# Substitutions in a minibinder against acetyl-coenzyme A synthetase

The target is acetyl-coenzyme A synthetase from Peptococcaceae, possibly a single domain of it.

Target sequence: MGVCSLRAVQEEMGLIDGRQRDGIVVDRQFVSYFLIESALLEYPGVIEAGAVSDCVDRQDPAESQVLRIFLSLDDSVKVDFEALQEGVKEYIRRKFGFKGPIIVREREKLPMTRSGKIMRTILKEWS

Starting binder: MAKRRRSRERLERRYRRIVYFIREIIYELRRLARSGADPRQYRELIEELRRLLRIYRYLRRLLQ

The two are predicted to dock like this:
Amino acid sequence: MGVCSLRAVQEEMGLIDGRQRDGIVVDRQFVSYFLIESALLEYPGVIEAGAVSDCVDRQDPAESQVLRIFLSLDDSVKVDFEALQEGVKEYIRRKFGFKGPIIVREREKLPMTRSGKIMRTILKEWS
Amino acid sequence: MAKRRRSRERLERRYRRIVYFIREIIYELRRLARSGADPRQYRELIEELRRLLRIYRYLRRLLQ
Repeated sequence: MGVCSLRAVQEEMGLIDGRQRDGIVVDRQFVSYFLIESALLEYPGVIEAGAVSDCVDRQDPAESQVLRIFLSLDDSVKVDFEALQEGVKEYIRRKFGFKGPIIVREREKLPMTRSGKIMRTILKEWS
Repeated sequence: MAKRRRSRERLERRYRRIVYFIREIIYELRRLARSGADPRQYRELIEELRRLLRIYRYLRRLLQ
């Protein structure tokens, strides 16, 4: 289905306030952290998910992105976290087409406001 | 007892997160409608909204 249609919609959104957008770029299309996090809630054993990224080459940010995923997990899947990490990475690559490094970490609880907003600045500090 | 309380807390946090997701998608749909975006660009977003509403209804039942 139209990954292009959703990504085109997200591309328009990224220019609303004139600041750095909360997402990654894949094949010249913007993919919000929000959509990545929502998709991760479908992954078995994931209770909470938070996403941020950085770039290692500021002169080529779209091609040097690193995606960082923080997960709160059900106890039943923690026994083989290494396998879960690889499964989550593959899931993200298939769903969104991201080809850069993906780093997955476990946390007991994600930094979330009462309204359910993920506090991105704290996720960046964890990175 | 601590396990039961932690499990309920996790459900409540997930509920808050799902409500936030739904509100964000509705906001984005409204913004796109005002901008005159091609309706076909909504389809994936609408399907995501449907999925989240099913999760929302499930979580509401568990938390009542």

Every structure and effect on binding described here is a computer prediction, not a measurement.

## Variant 1

Q: Binder R31, in helix 1, grazes target V9 and M13. What does R31Y do to the starting design, the first parent?

A: Predicted affinity is essentially unchanged, so the parent stays. The binder shifts, Y31 brushes target R21, and binder E28 gains a salt bridge to that arginine. Contacts lost by binder R10, R13 and Y20 may offset the gain.

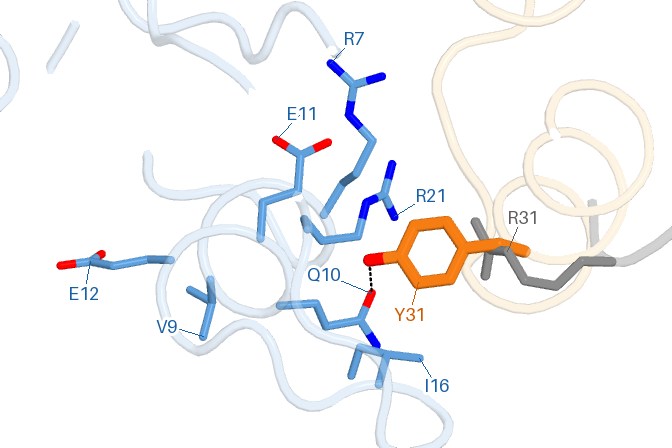
R31Y near target V9, I16 and R21, with the old side chain gray, the new one orange and target residues blue. Each close-up shows one of several predicted models, with close polar atoms joined by dashes; a bond that most other predictions lack is treated as absent in the text.

## Variant 2

Q: Binder R17 pairs with target E37, lies against M112 and I118, and hydrogen-bonds to the G116 backbone. Binder L32 touches target V9, S35 has no stable partner, and R51 bonds to target S38 and E42. How does R17L/L32K/S35E/R51D fare?

A: It ranks lower, with no reliable binding mode. Placing an aspartate near target E42 could be repulsive, but no single substitution can be blamed.

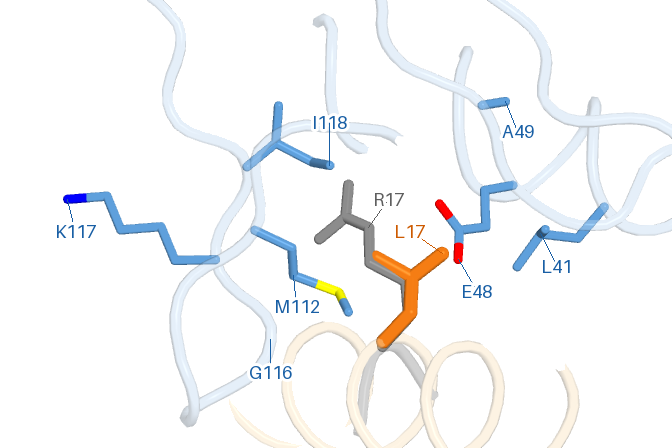
R17L overlaid on the parent's pose, near target L41, M112 and I118.

## Variant 3

Q: Binder Y27, in helix 1, makes no lasting contact with the target. What follows from Y27E?

A: The substitution is expected to hurt, and the binder's placement becomes uncertain. The contacts offer no explanation.

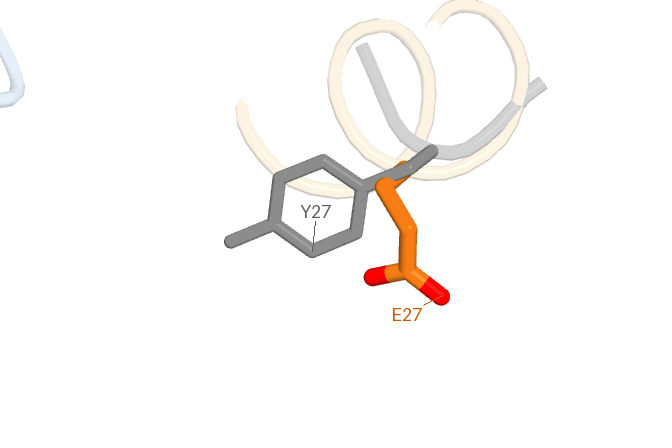
Y27E, with no target residue close enough to draw.

## Variant 4

Q: Early in helix 1, binder E9 forms a salt bridge with target K109. What is the effect of E9F?

A: Predicted affinity decreases, and no dependable pose emerges. Phenylalanine cannot balance the lysine's charge, which suggests the pairing helps position this end of the helix.

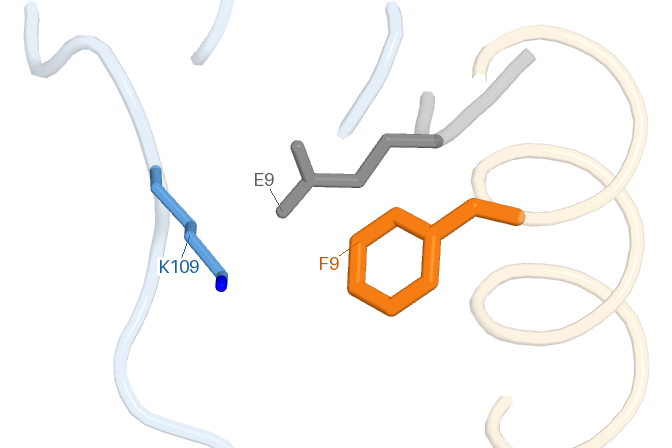
E9F beside target K109.

## Variant 5

Q: Binder R17 bonds to target E37 and G116 and rests on M112 and I118, but also lies near the positive R120. What about R17M alone?

A: The calculation favors it, and it becomes the parent. M17 nestles among target L41, E48, M112 and I118, while binder R14 and I18 gain packing against target I47 and L41, respectively. A flexible, uncharged chain probably suits this largely hydrophobic patch and avoids repulsion from R120.

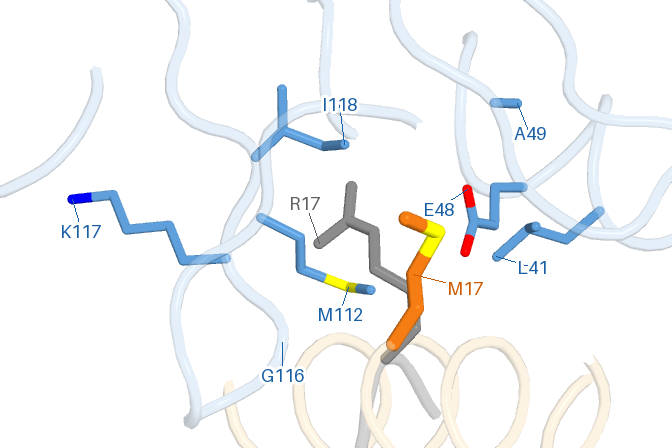
R17M among target L41, E48, M112 and I118.

## Variant 6

Q: In this parent, binder R31 only skims target I16. How does R31Y compare now?

A: It is far inferior by the score. Y31 packs against target I16 and binder Y27 reaches target D17 and R19, but binder E28 and I55 lose packing with target I16 and E42, respectively. That trade hardly explains so large a drop.

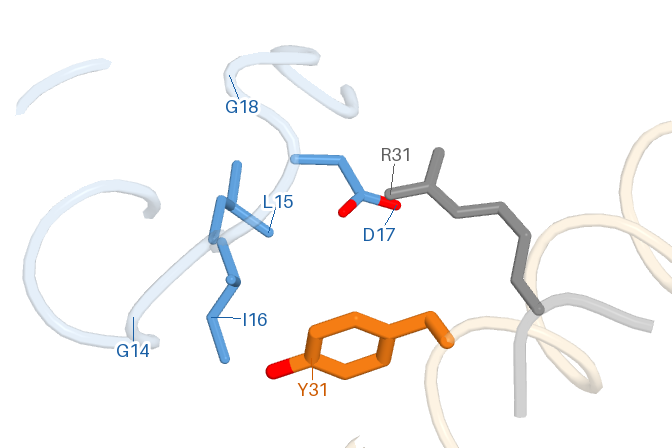
R31Y near target L15, I16 and D17.

## Variant 7

Q: Binder R16 hydrogen-bonds to the backbone of target loop residues T113 and R114. What does R16W do?

A: Predicted affinity decreases sharply, and the model cannot place the binder with confidence. This parent may depend on those bonds, which a rigid tryptophan would struggle to reproduce.

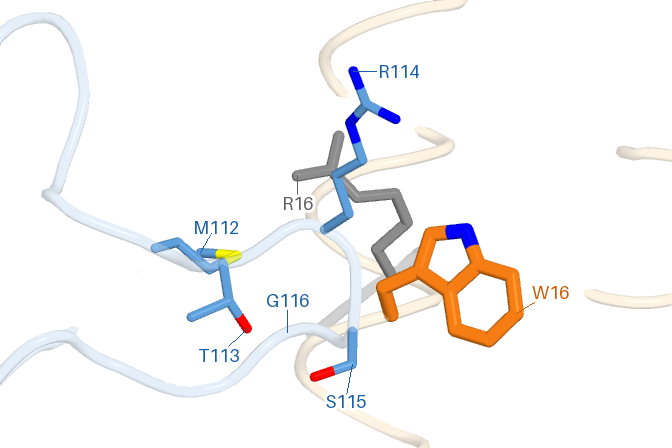
R16W beside the target loop from M112 to G116.

## Variant 8

Q: Binder R14, in helix 1, hydrogen-bonds to the backbone of target L41 and leans on I47. How does R14W rank?

A: Much lower, without a trustworthy pose. The bulky ring probably cannot reach the backbone oxygen as a slender arginine does.

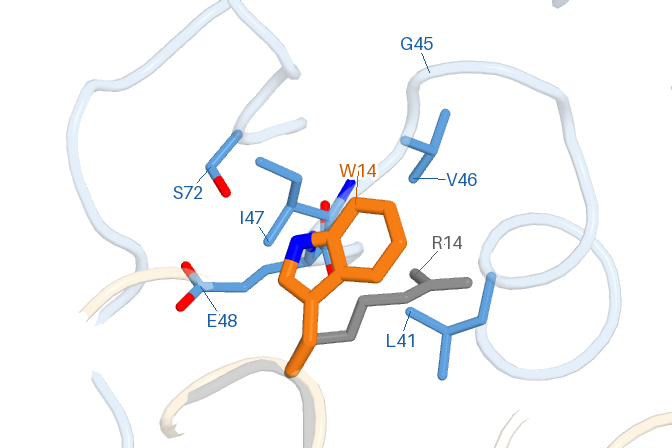
R14W overlaid on the parent's pose, near target L41, V46 and I47.

## Variant 9

Q: The parent still has R14 against target L41 and I47. What happens with the much smaller side chain of R14A?

A: This is strongly disfavored by the calculation, again with no clear pose. Since both large and small replacements fare badly, the position seems to need a long hydrogen-bond donor.

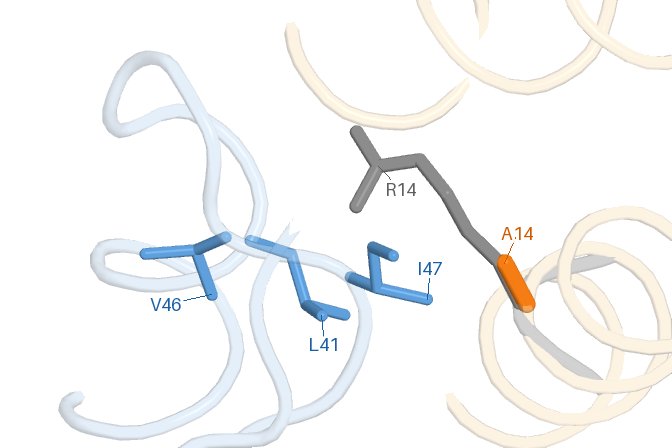
R14A overlaid on the parent's pose, near target L41, V46 and I47.

## Variant 10

Q: Binder F21, in helix 1, lies against F34, E37, S38 and L41 of a target helix. What is the result of F21N?

A: Predicted affinity increases greatly, making this the parent. N21 hydrogen-bonds to target S38, while binder E48 loses its bond to that serine. Binder E28 also leaves target I16 and the like-charged E12. A compact polar group may suit the serine better than a ring does, despite the lost packing.

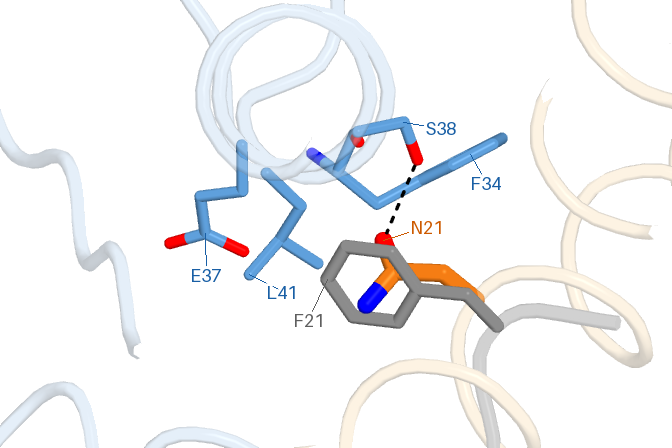
F21N facing target F34, E37, S38 and L41.

## Variant 11

Q: Binder R6 forms salt bridges with target D75 and E108, close to the positive K78. What does R6K change?

A: The ranking barely moves, and the parent is retained. K6 only brushes target E108, so these bridges appear dispensable, or are offset by repulsion from K78.

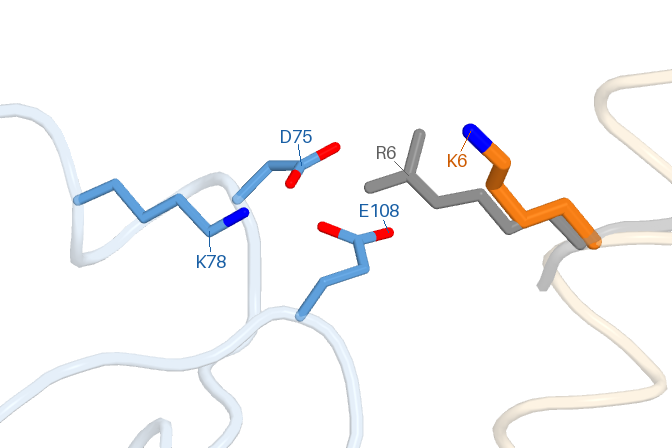
R6K near target D75, K78 and E108.

## Variant 12

Q: Binder S7 and Y27 lack stable partners, and R16 contacts target R114. In helix 2, binder E48 touches target S38 and A39 near the negative E42. How does S7D/R16W/Y27E/E48M fare?

A: It is superior by the score, and all four substitutions carry forward. M48 packs against target S38 and A39, W16 grazes target R114 through G116, and D7 and E27 have no steady partners. Binder E28 gains contact with target F34.

Removing the charge beside target E42 may help, but no substitution is isolated. R16W and Y27E each ranked lower alone in earlier parents, so their effects seem to depend on context.

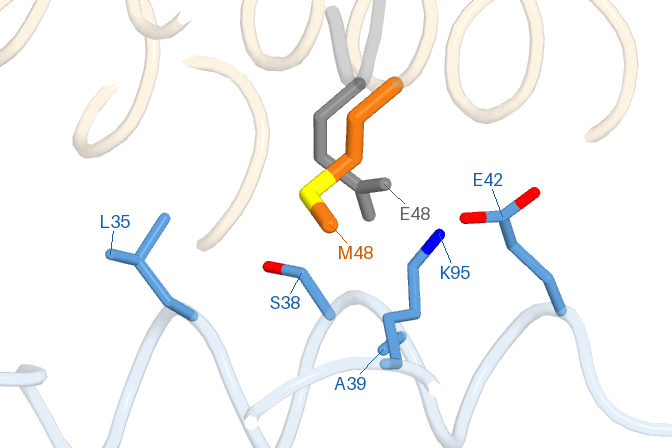
E48M near target S38, A39 and E42.

## Variant 13

Q: Binder R14 now bonds to the backbone of target L41, V46 and I47, and binder I25 rests on target F34. In helix 2, Q41 and Y58 have no lasting contacts. What does R14K/I25V/Q41R/Y58R do?

A: The set is expected to hurt. K14 keeps two of those backbone partners, V25 only grazes target F34, R41 skims target L35, and R58 finds no partner. Thinner packing on F34 is one possible cause.

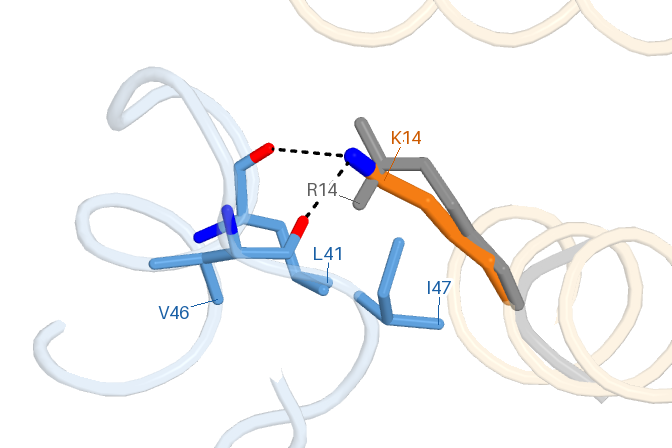
R14K beside target L41, V46 and I47.

## Variant 14

Q: Binder R40, in helix 2, has no steady target partner. What is the effect of reversing its charge with R40E?

A: Predicted affinity stays about level, and the parent stands. E40 also makes no stable contact, which probably explains the tolerance.

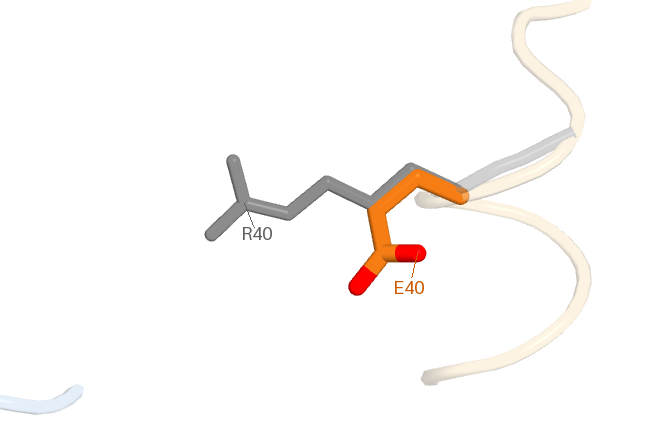
R40E, with no target residue near enough to show.

## Variant 15

Q: Binder R6 pairs with target D75 and E108, and N21 bonds to target S38. Binder M48 covers target S38 and A39, and R51 pairs with target E42. How does R6A/N21G/M48Q/R51L rank?

A: It ranks far lower. A6 loses its partners, G21 merely brushes target F34, Q48 moves to target L35, and L51 makes only glancing contacts. Binder I25 and E28 also leave target F34. Several polar links vanish together and glycine may weaken the helix, so the cause cannot be narrowed down.

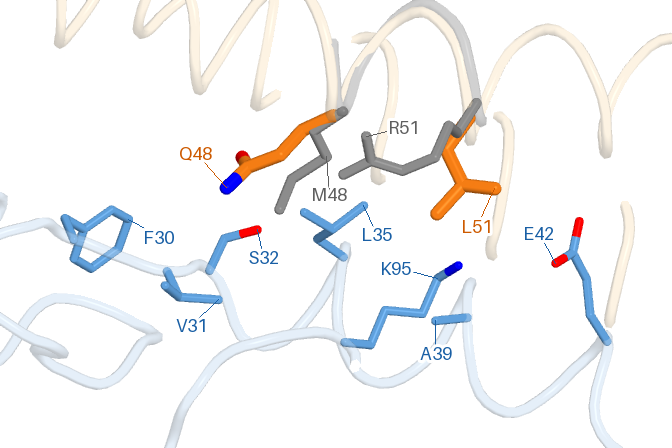
M48Q/R51L near target L35, A39 and E42, with the old binder overlaid on the new pose.

## Variant 16

Q: The parent's R14 bonds to the backbone of target L41, V46 and I47. What does R14K do alone?

A: It is roughly equal by the score, so R14 stays. K14 bonds to target L41 and V46 and packs against L41 and I47, apparently serving as another long, positive donor. The drop in variant 13 therefore probably involves the other substitutions.

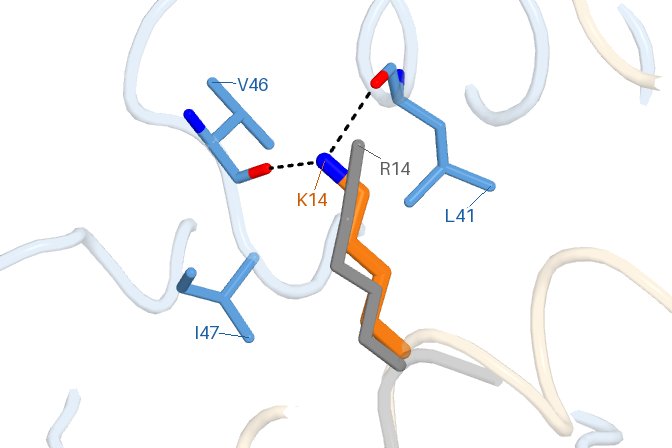
R14K against target L41, V46 and I47.

## Variant 17

Q: Binder M17 sits among target L41, E48, M112 and I118. What follows from M17W?

A: The calculation disfavors it. W17 keeps most of these partners and reaches target F34 and S38, but the binder shifts. Binder R10, R13 and R14 lose contacts with target S72, E48 and L41, respectively. The ring is probably too large to fit without displacing its neighbors.

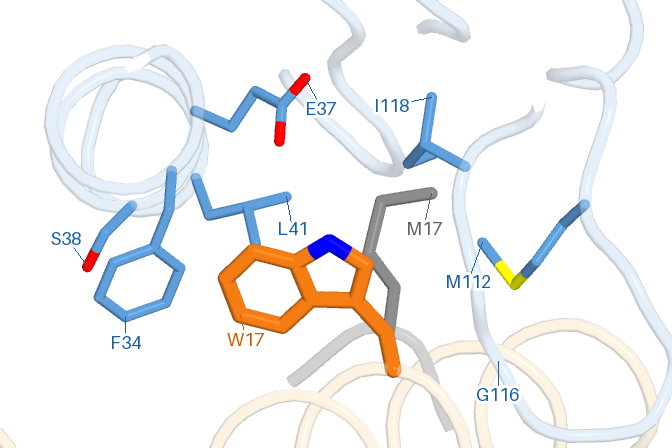
M17W among target F34, S38, L41, M112 and I118.

## The resulting design

The best design is variant 12, carrying S7D/R16W/R17M/F21N/Y27E/E48M. It ranks far above the start, and its interface is predicted with confidence.

Final binder: MAKRRRDRERLERRYWMIVYNIREIIEELRRLARSGADPRQYRELIEMLRRLLRIYRYLRRLLQ

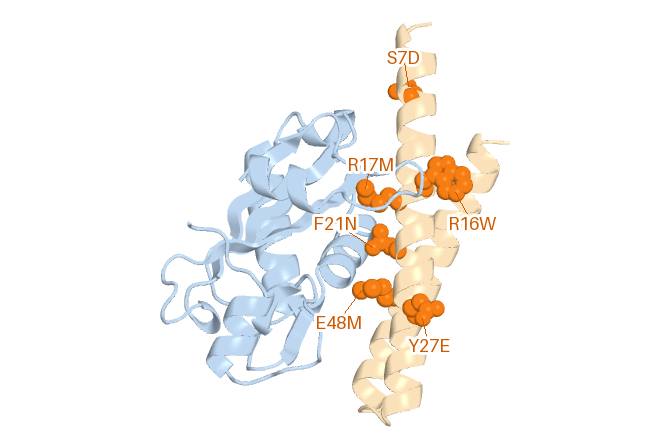
The whole final complex, with the target pale blue, the binder pale orange and side chains that differ from the start as orange spheres.

## What this target wants

The predictions favor an interface carried mainly by binder helix 1. Position 14 needs a long, positive donor, arginine or lysine, for the target backbone around L41 and V46. Position 17 does best with flexible methionine against target L41, M112 and I118, and position 21 with a small polar asparagine facing target S38.

Binder E9 is worth keeping opposite target K109. Binder R10 and R13 pair with target D75 and E48, and helix 2 adds M48 over target S38 and A39 and R51 against target E42. These four were never changed alone, so their individual value is less certain.

The calculations argue against aromatic rings at binder positions 9, 14, 17 and 21, alanine at 14, and tyrosine at 31. Lysine at 6 and glutamate at 40 are tolerated, while the substitutions at 16 and 27 are favored only as part of a combination.